# Design review: a minibinder for a Curtobacterium nuclear transport factor 2 family protein

A loop tryptophan, set among aromatic, aliphatic and acidic neighbors, was the landmark of the site on this target, a nuclear transport factor 2 family protein from Curtobacterium.

Target sequence, possibly a single domain: MTDAAVTRSTLPWAVDWSLNRTNAGDVQSVLETFAPGATVTHDGVELRNEIIGEFVQSPWFIAGYIHVPIRHWLRENDRWQVIVDMSGRHEDLRAEAGPFLFDFRLGPSGRITDLIITARSDSAAQTT

Starting binder: RRRRRIKLSRRQRRAIERSLRRNYGVIARGDRFFDEDGRELTLSDLPPSASALAYILARAEEA

The predicted pose of the binder on its target:
Amino acid sequence: MTDAAVTRSTLPWAVDWSLNRTNAGDVQSVLETFAPGATVTHDGVELRNEIIGEFVQSPWFIAGYIHVPIRHWLRENDRWQVIVDMSGRHEDLRAEAGPFLFDFRLGPSGRITDLIITARSDSAAQTT
Amino acid sequence: RRRRRIKLSRRQRRAIERSLRRNYGVIARGDRFFDEDGRELTLSDLPPSASALAYILARAEEA
Repeated sequence: MTDAAVTRSTLPWAVDWSLNRTNAGDVQSVLETFAPGATVTHDGVELRNEIIGEFVQSPWFIAGYIHVPIRHWLRENDRWQVIVDMSGRHEDLRAEAGPFLFDFRLGPSGRITDLIITARSDSAAQTT
Repeated sequence: RRRRRIKLSRRQRRAIERSLRRNYGVIARGDRFFDEDGRELTLSDLPPSASALAYILARAEEA
């Protein structure tokens, strides 16, 4: 009996899988959702190549926090914005106070070409 | 236990340092961090989201 993931997210595979595998602690699967040459931008700093692997393994990411997607939008074509709450994995880690915006851009293969993560302290750019 | 070291270009290091100061008021000096009053901060003292870039700096100390 082969029953694929029963509940299909409205998120594209690469977006959903990267978050799911982050929470499972599966670094290799997370990195596989990225296209060759992809970038991750956190707080305005562009990370690429092996630095992305270190970022994903950091205490704020896989090692310390559960990433809970709470809301998402398809912006235009290949661009998905996800509001993500962070919850500490261990009792001595603080719960993250506010949500973060994970802004995913997908390439033709359906893999992530750009991920931009913005902390809640950025309130000036939001309108509508 | 992790024993990974990454090589961080001067340009990337400066970008991370600027971002920590701009977004969190965190001043990096090598692998040590300070607030704007000069008080030293450990990684666990930082806002959680700030710890990601601070971690990269701390792991990439001149190897």

All structures and outcomes were computed from modelled interfaces, not measured. Each binder mutant was made from the incumbent, the best design so far, and its mutations carried forward only if it ranked better.

## The helices and their neighbors

Given Y24S and S51T, the binder was predicted to bind about as well as before. Y24, in its first helix, had packed against and hydrogen-bonded to target D43, and serine lost both contacts. Position 51, in the second helix, stayed marginal. The tyrosine thus seemed dispensable.

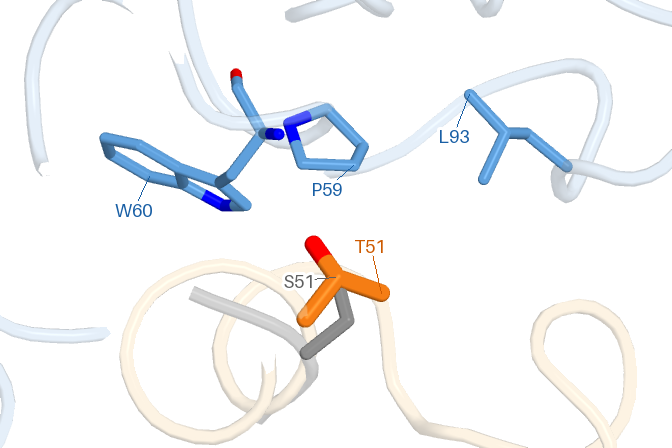
S51T beside target P59, W60 and L93, with the old side chain gray, the new orange and target residues blue. The close-ups each come from a single predicted structure, whose polar contacts are dashed; the text goes by what most predictions agree on, which may be fewer bonds.

For the R2M, R4K and P48K mutant, the predicted verdict was an impaired binder. The loop positions 2 and 4 remained peripheral. In the second helix, K48 kept proline's packing against target Y65 and E96, reached W60 and F100, and added hydrogen bonds. These richer contacts did not explain the decline.

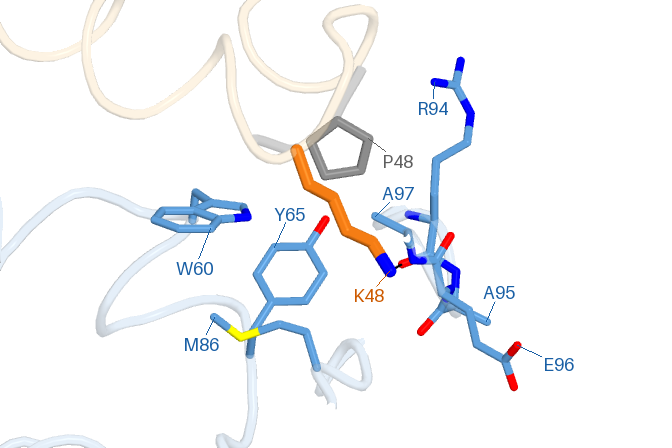
P48K among target residues including W60, Y65 and E96.

When it came to Q12T, predicted binding got better, giving a new incumbent. In the first helix, glutamine had grazed target E46 and I51, whereas threonine grazed only I51. Binder A15 gained packing against target V45, so the shorter side chain may have let the helix settle.

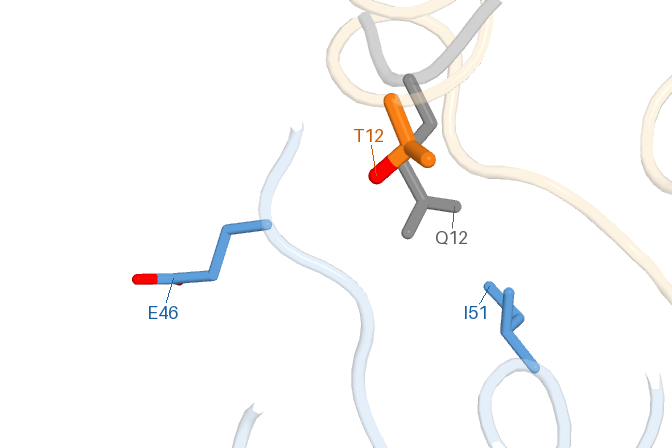
Q12T beside target E46 and I51.

## The strand and the loops

I6V with D45E was computed to be neutral for binding. On the binder's strand, valine extended the packing from target E54 to E50 and I51, and the previously detached loop position 45 gained a backbone hydrogen bond to target R94. The added contacts brought no evident benefit.

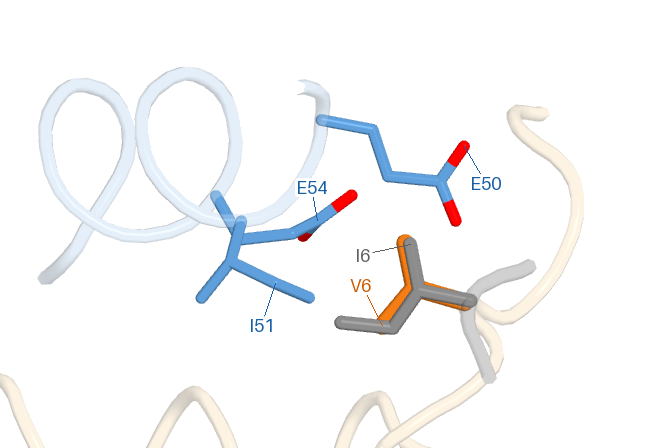
I6V beside target E50, I51 and E54.

With D45E and A58L, the binder's modelled hold tightened, and both mutations were kept. E45 only brushed target R94, and position 58 in the second helix made no lasting contact before or after, leaving the gain unexplained.

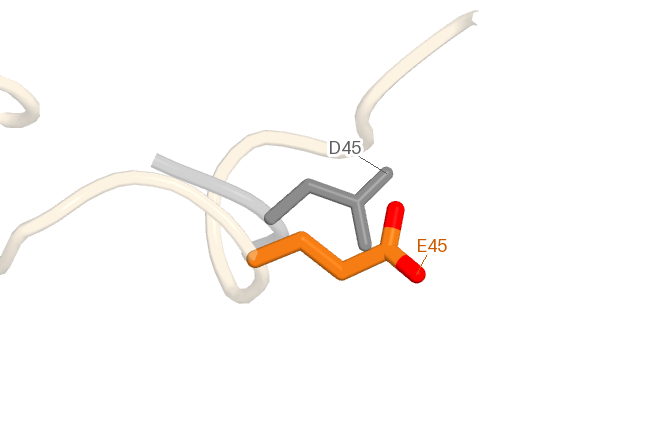
D45E, with no target residue close enough to be drawn.

R2S, I6H and S51I together were a large predicted regression from the incumbent. I6 now lay against target E50, I51 and E54, and histidine lost E50. Binder I51 gained packing against target P59, while position 2 stayed free. A polar ring may have suited the strand poorly, though no mutation was isolated.

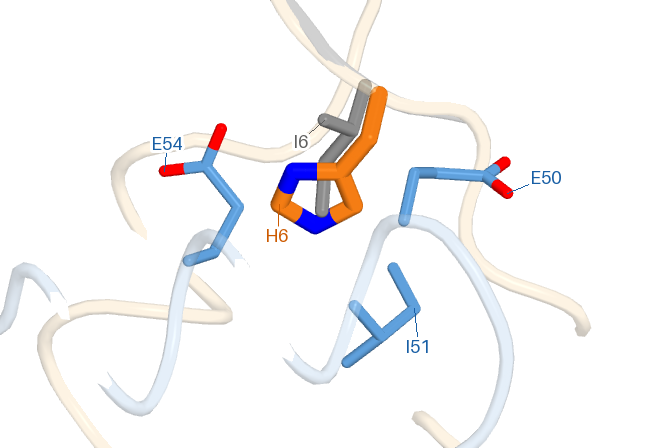
I6H beside target E50, I51 and E54.

Given R2N, L8F and L43M, the binder was expected to bind worse. On the strand, phenylalanine rested on target I51 as leucine had. In the loops, M43 newly skimmed target P59 and position 2 remained detached. Such small contact changes offered no clear cause.

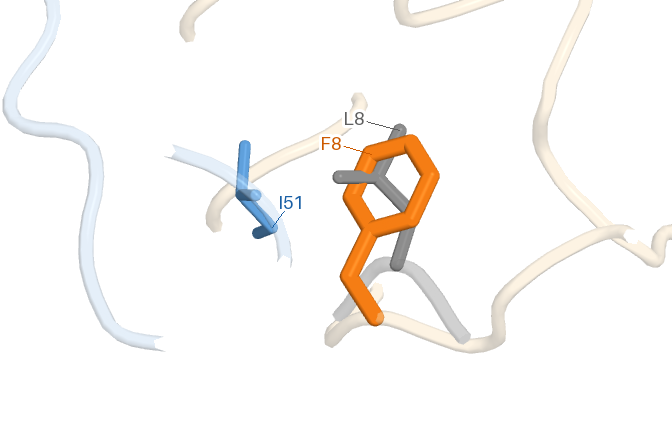
L8F beside target I51.

## The aromatic patch and its acidic borders

For the P47S, S49A and A52T mutant, the predicted verdict was a severely impaired binder. Loop position 47 still grazed target R94. In the second helix, A49 kept the backbone hydrogen bond to target H42 but lost F100. Where A52 had packed against target F55, threonine also met H42, S58 and F61, hydrogen-bonding to S58. Binder A15 and S19 lost their contacts, suggesting that added bulk may have shifted the binder.

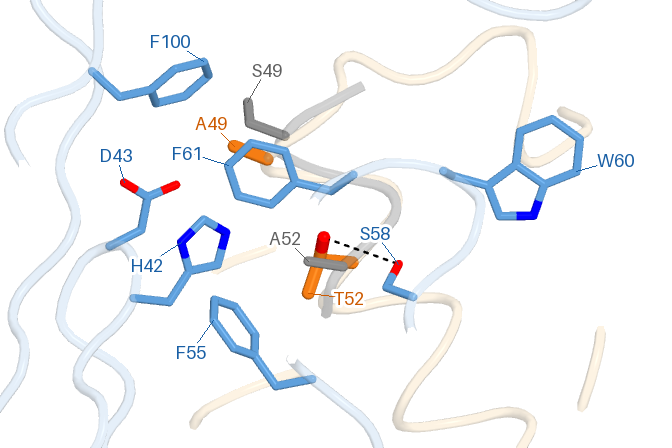
A52T and S49A among target residues including H42, F55, S58, F61 and F100.

As for I16A, S44D and P47S, predicted binding stayed about where it was. Positions 16 and 47 remained at the fringes of target V45 and R94, respectively. The loop's D44 gained packing against target W60, perhaps offset by losses along the second helix, including S49 against target F100.

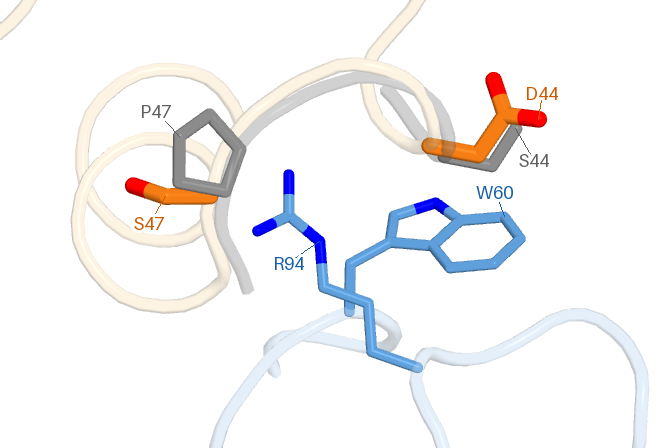
S44D and P47S beside target W60 and R94.

Y24H alone was computed to be neutral. Histidine preserved the hydrogen bond to target D43 without tyrosine's packing, and binder N23 gained a hydrogen bond to the D43 backbone. A smaller polar ring apparently sufficed.

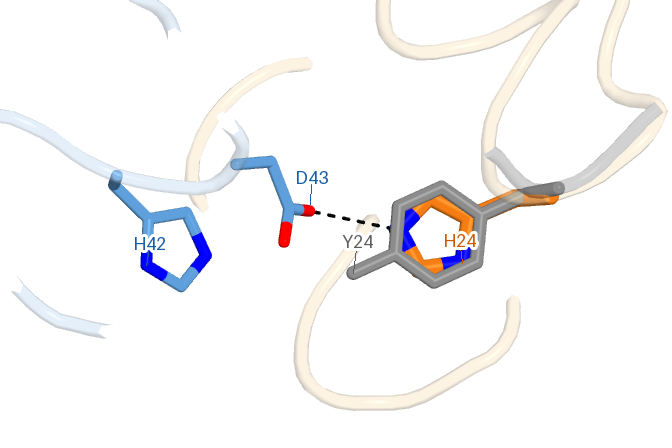
Y24H beside target H42 and D43.

With L43F and R59Y, the modelled hold loosened sharply. F43 reached target W60, where leucine had made no stable contact. In the second helix, however, Y59 gave up arginine's packing and salt bridge with target E54, and binder Y55 also lost E54. The missing charge pair was a plausible cause, though L43F could have contributed.

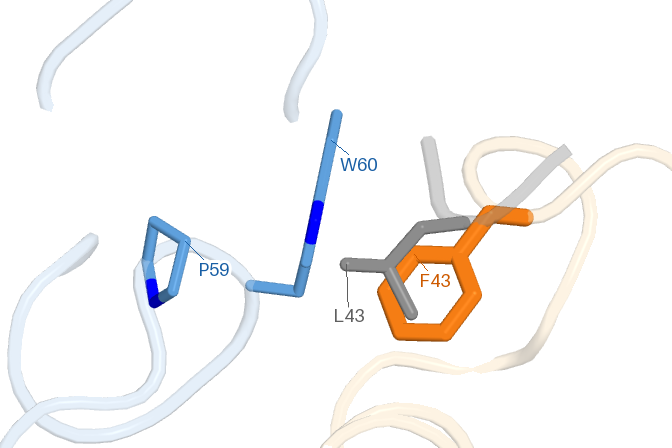
L43F beside target P59 and W60.

I6V, Y24H and T42S together were a predicted improvement and entered the incumbent. V6 kept the packing against target E50, I51 and E54, H24 kept the hydrogen bond to target D43, and loop position 42 stayed off the interface. Binder N23 gained its bond to the D43 backbone, but had also done so in the neutral Y24H mutant. The contacts therefore did not explain the gain, and no single mutation could be credited.

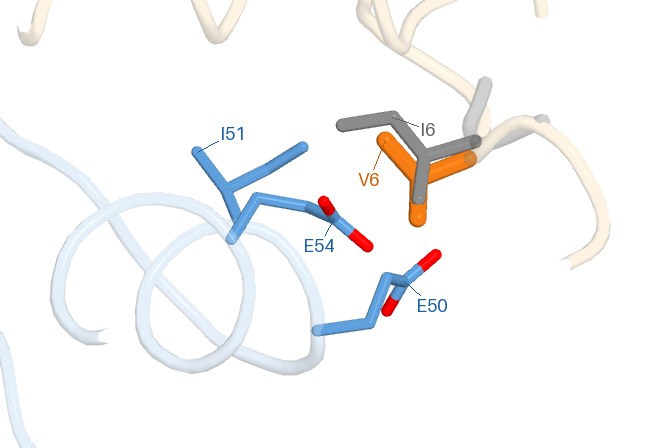
I6V with target E50, I51 and E54.

## The second helix, the preceding loop and the strand

Given Y55L, the binder was predicted to bind far worse. Tyrosine had spanned target E54, S58 and P59, whereas leucine reached only S58. Binder R3 also lost its bonds to target E54 and Q57, and binder S44 left target W60. The broad ring probably helped seat the surrounding interface.

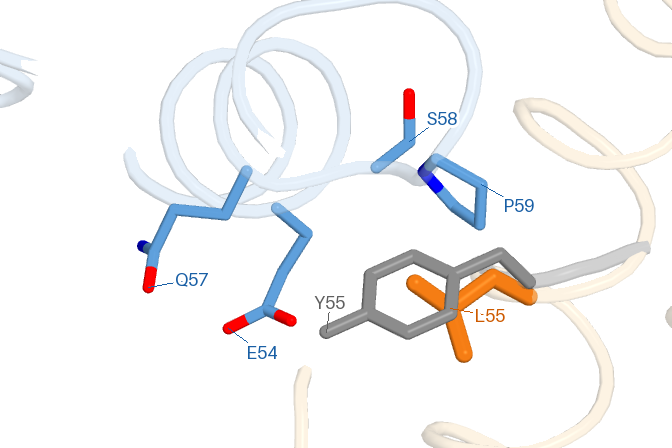
Y55L beside target E54, Q57, S58 and P59.

For L43I, the predicted verdict was an impaired binder. In this incumbent L43 lay against target W60, but isoleucine merely brushed P59. Binder S44 and S51 also lost W60, although S49 gained it. Branching closer to the backbone may have disturbed the loop's fit around the tryptophan.

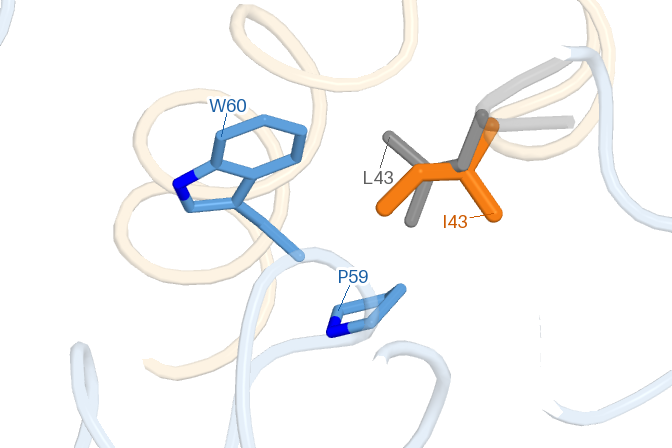
L43I beside target P59 and W60.

When it came to I56A, predicted binding got much worse. Isoleucine had reached from the second helix to target L47, I51 and F55, and alanine held none of them. Binder R3 and S44 again lost their contacts. This hydrophobic patch apparently needed more bulk than a methyl group.

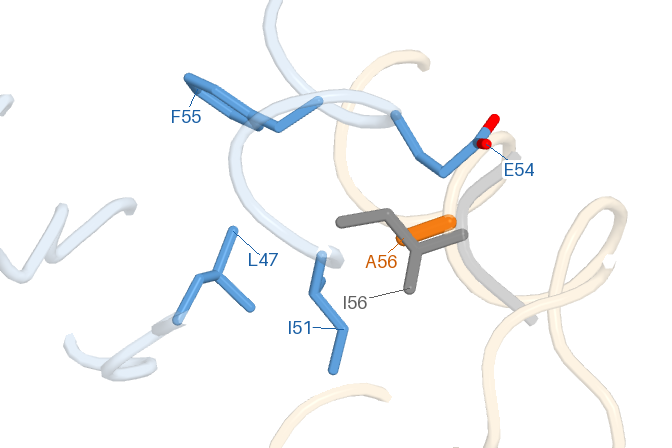
I56A beside target L47, I51, E54 and F55.

N23S, E45Q and R59Y were computed to be strongly destabilizing for binding. S23 lost the hydrogen bond to the target's D43 backbone, and Y59 lost the salt bridge to target E54. Q45 gained a backbone hydrogen bond to target R94, while binder L43, S44 and S51 let go of target W60. Both mutants containing R59Y fell steeply, which implicated the arginine's loss without isolating it.

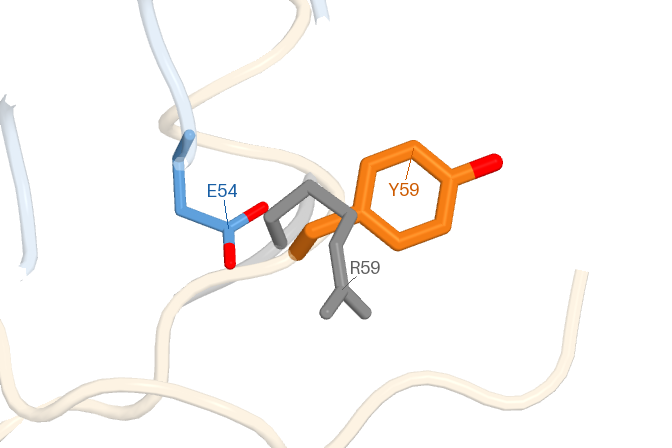
R59Y beside target E54.

With S44A, the modelled hold was essentially unchanged. Alanine sat against target W60 as serine had, suggesting that this loop contact did not need the hydroxyl.

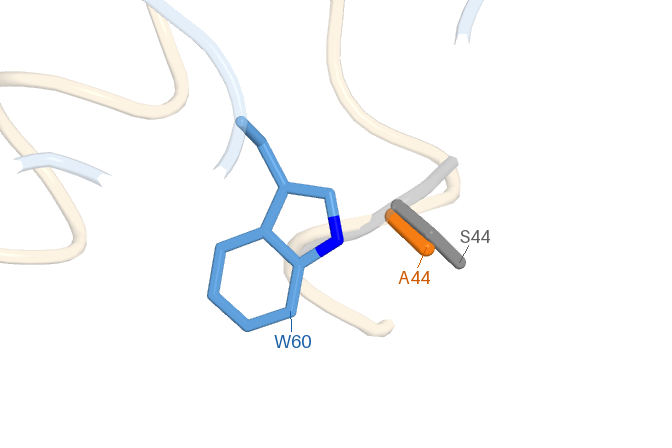
S44A beside target W60.

V6N with K7Y was a large predicted regression. Asparagine lost valine's packing against target E50, I51 and E54, while position 7 stayed marginal and binder R3 lost its bonds to target E54 and Q57. As with histidine earlier, a polar residue at position 6 seemed a poor partner for target I51, though K7Y may have shared the blame.

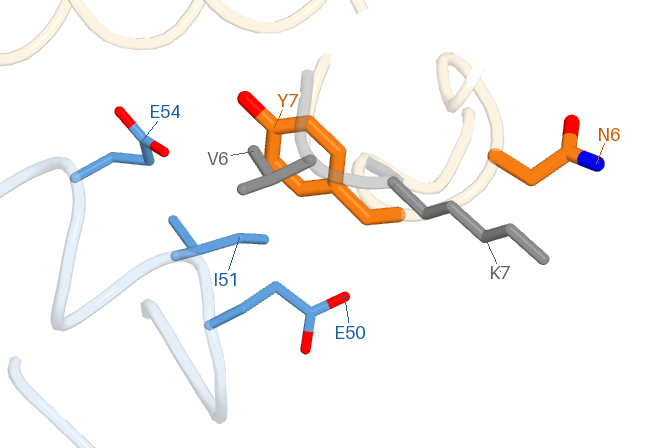
V6N and K7Y beside target E50, I51 and E54, with the old binder laid onto the new pose.

## The whole interface

The best design carried I6V, Q12T, Y24H, T42S, D45E and A58L. It was predicted to bind far better than the start, with a confidently modelled interface.

Final binder: RRRRRVKLSRRTRRAIERSLRRNHGVIARGDRFFDEDGRELSLSELPPSASALAYILLRAEEA

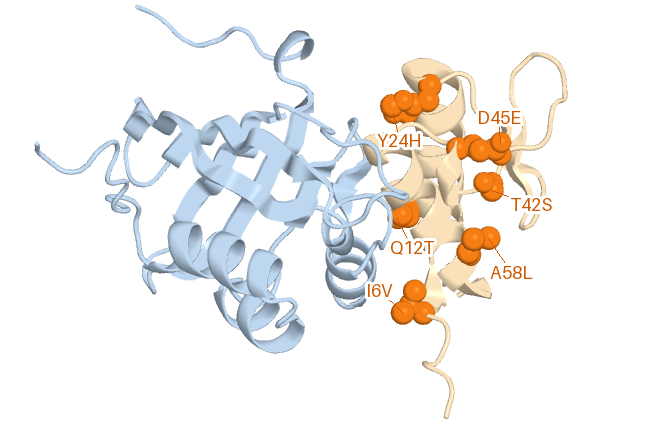
The final complex, with the target pale blue, the binder pale orange and side chains that differ from the start as orange spheres.

The predictions favored an interface carried by the binder's second helix: a bulky aliphatic residue at 56 against target L47, I51 and F55, and tyrosine at 55 across target E54, S58 and P59. Single mutations also supported leucine at 43 beside target W60 and threonine at 12. Less directly, combined mutations favored valine or isoleucine at 6, arginine at 59 opposite target E54, and keeping the compact P48, S49 and A52 against the aromatic patch. Binder positions 24 and 44 were more tolerant.

The predictions argued against trimming binder positions 55 or 56 and, more tentatively, against polarity at 6, extra bulk at 52 or removing the positive charge at 59. Added contacts alone were an unreliable guide to better predicted binding.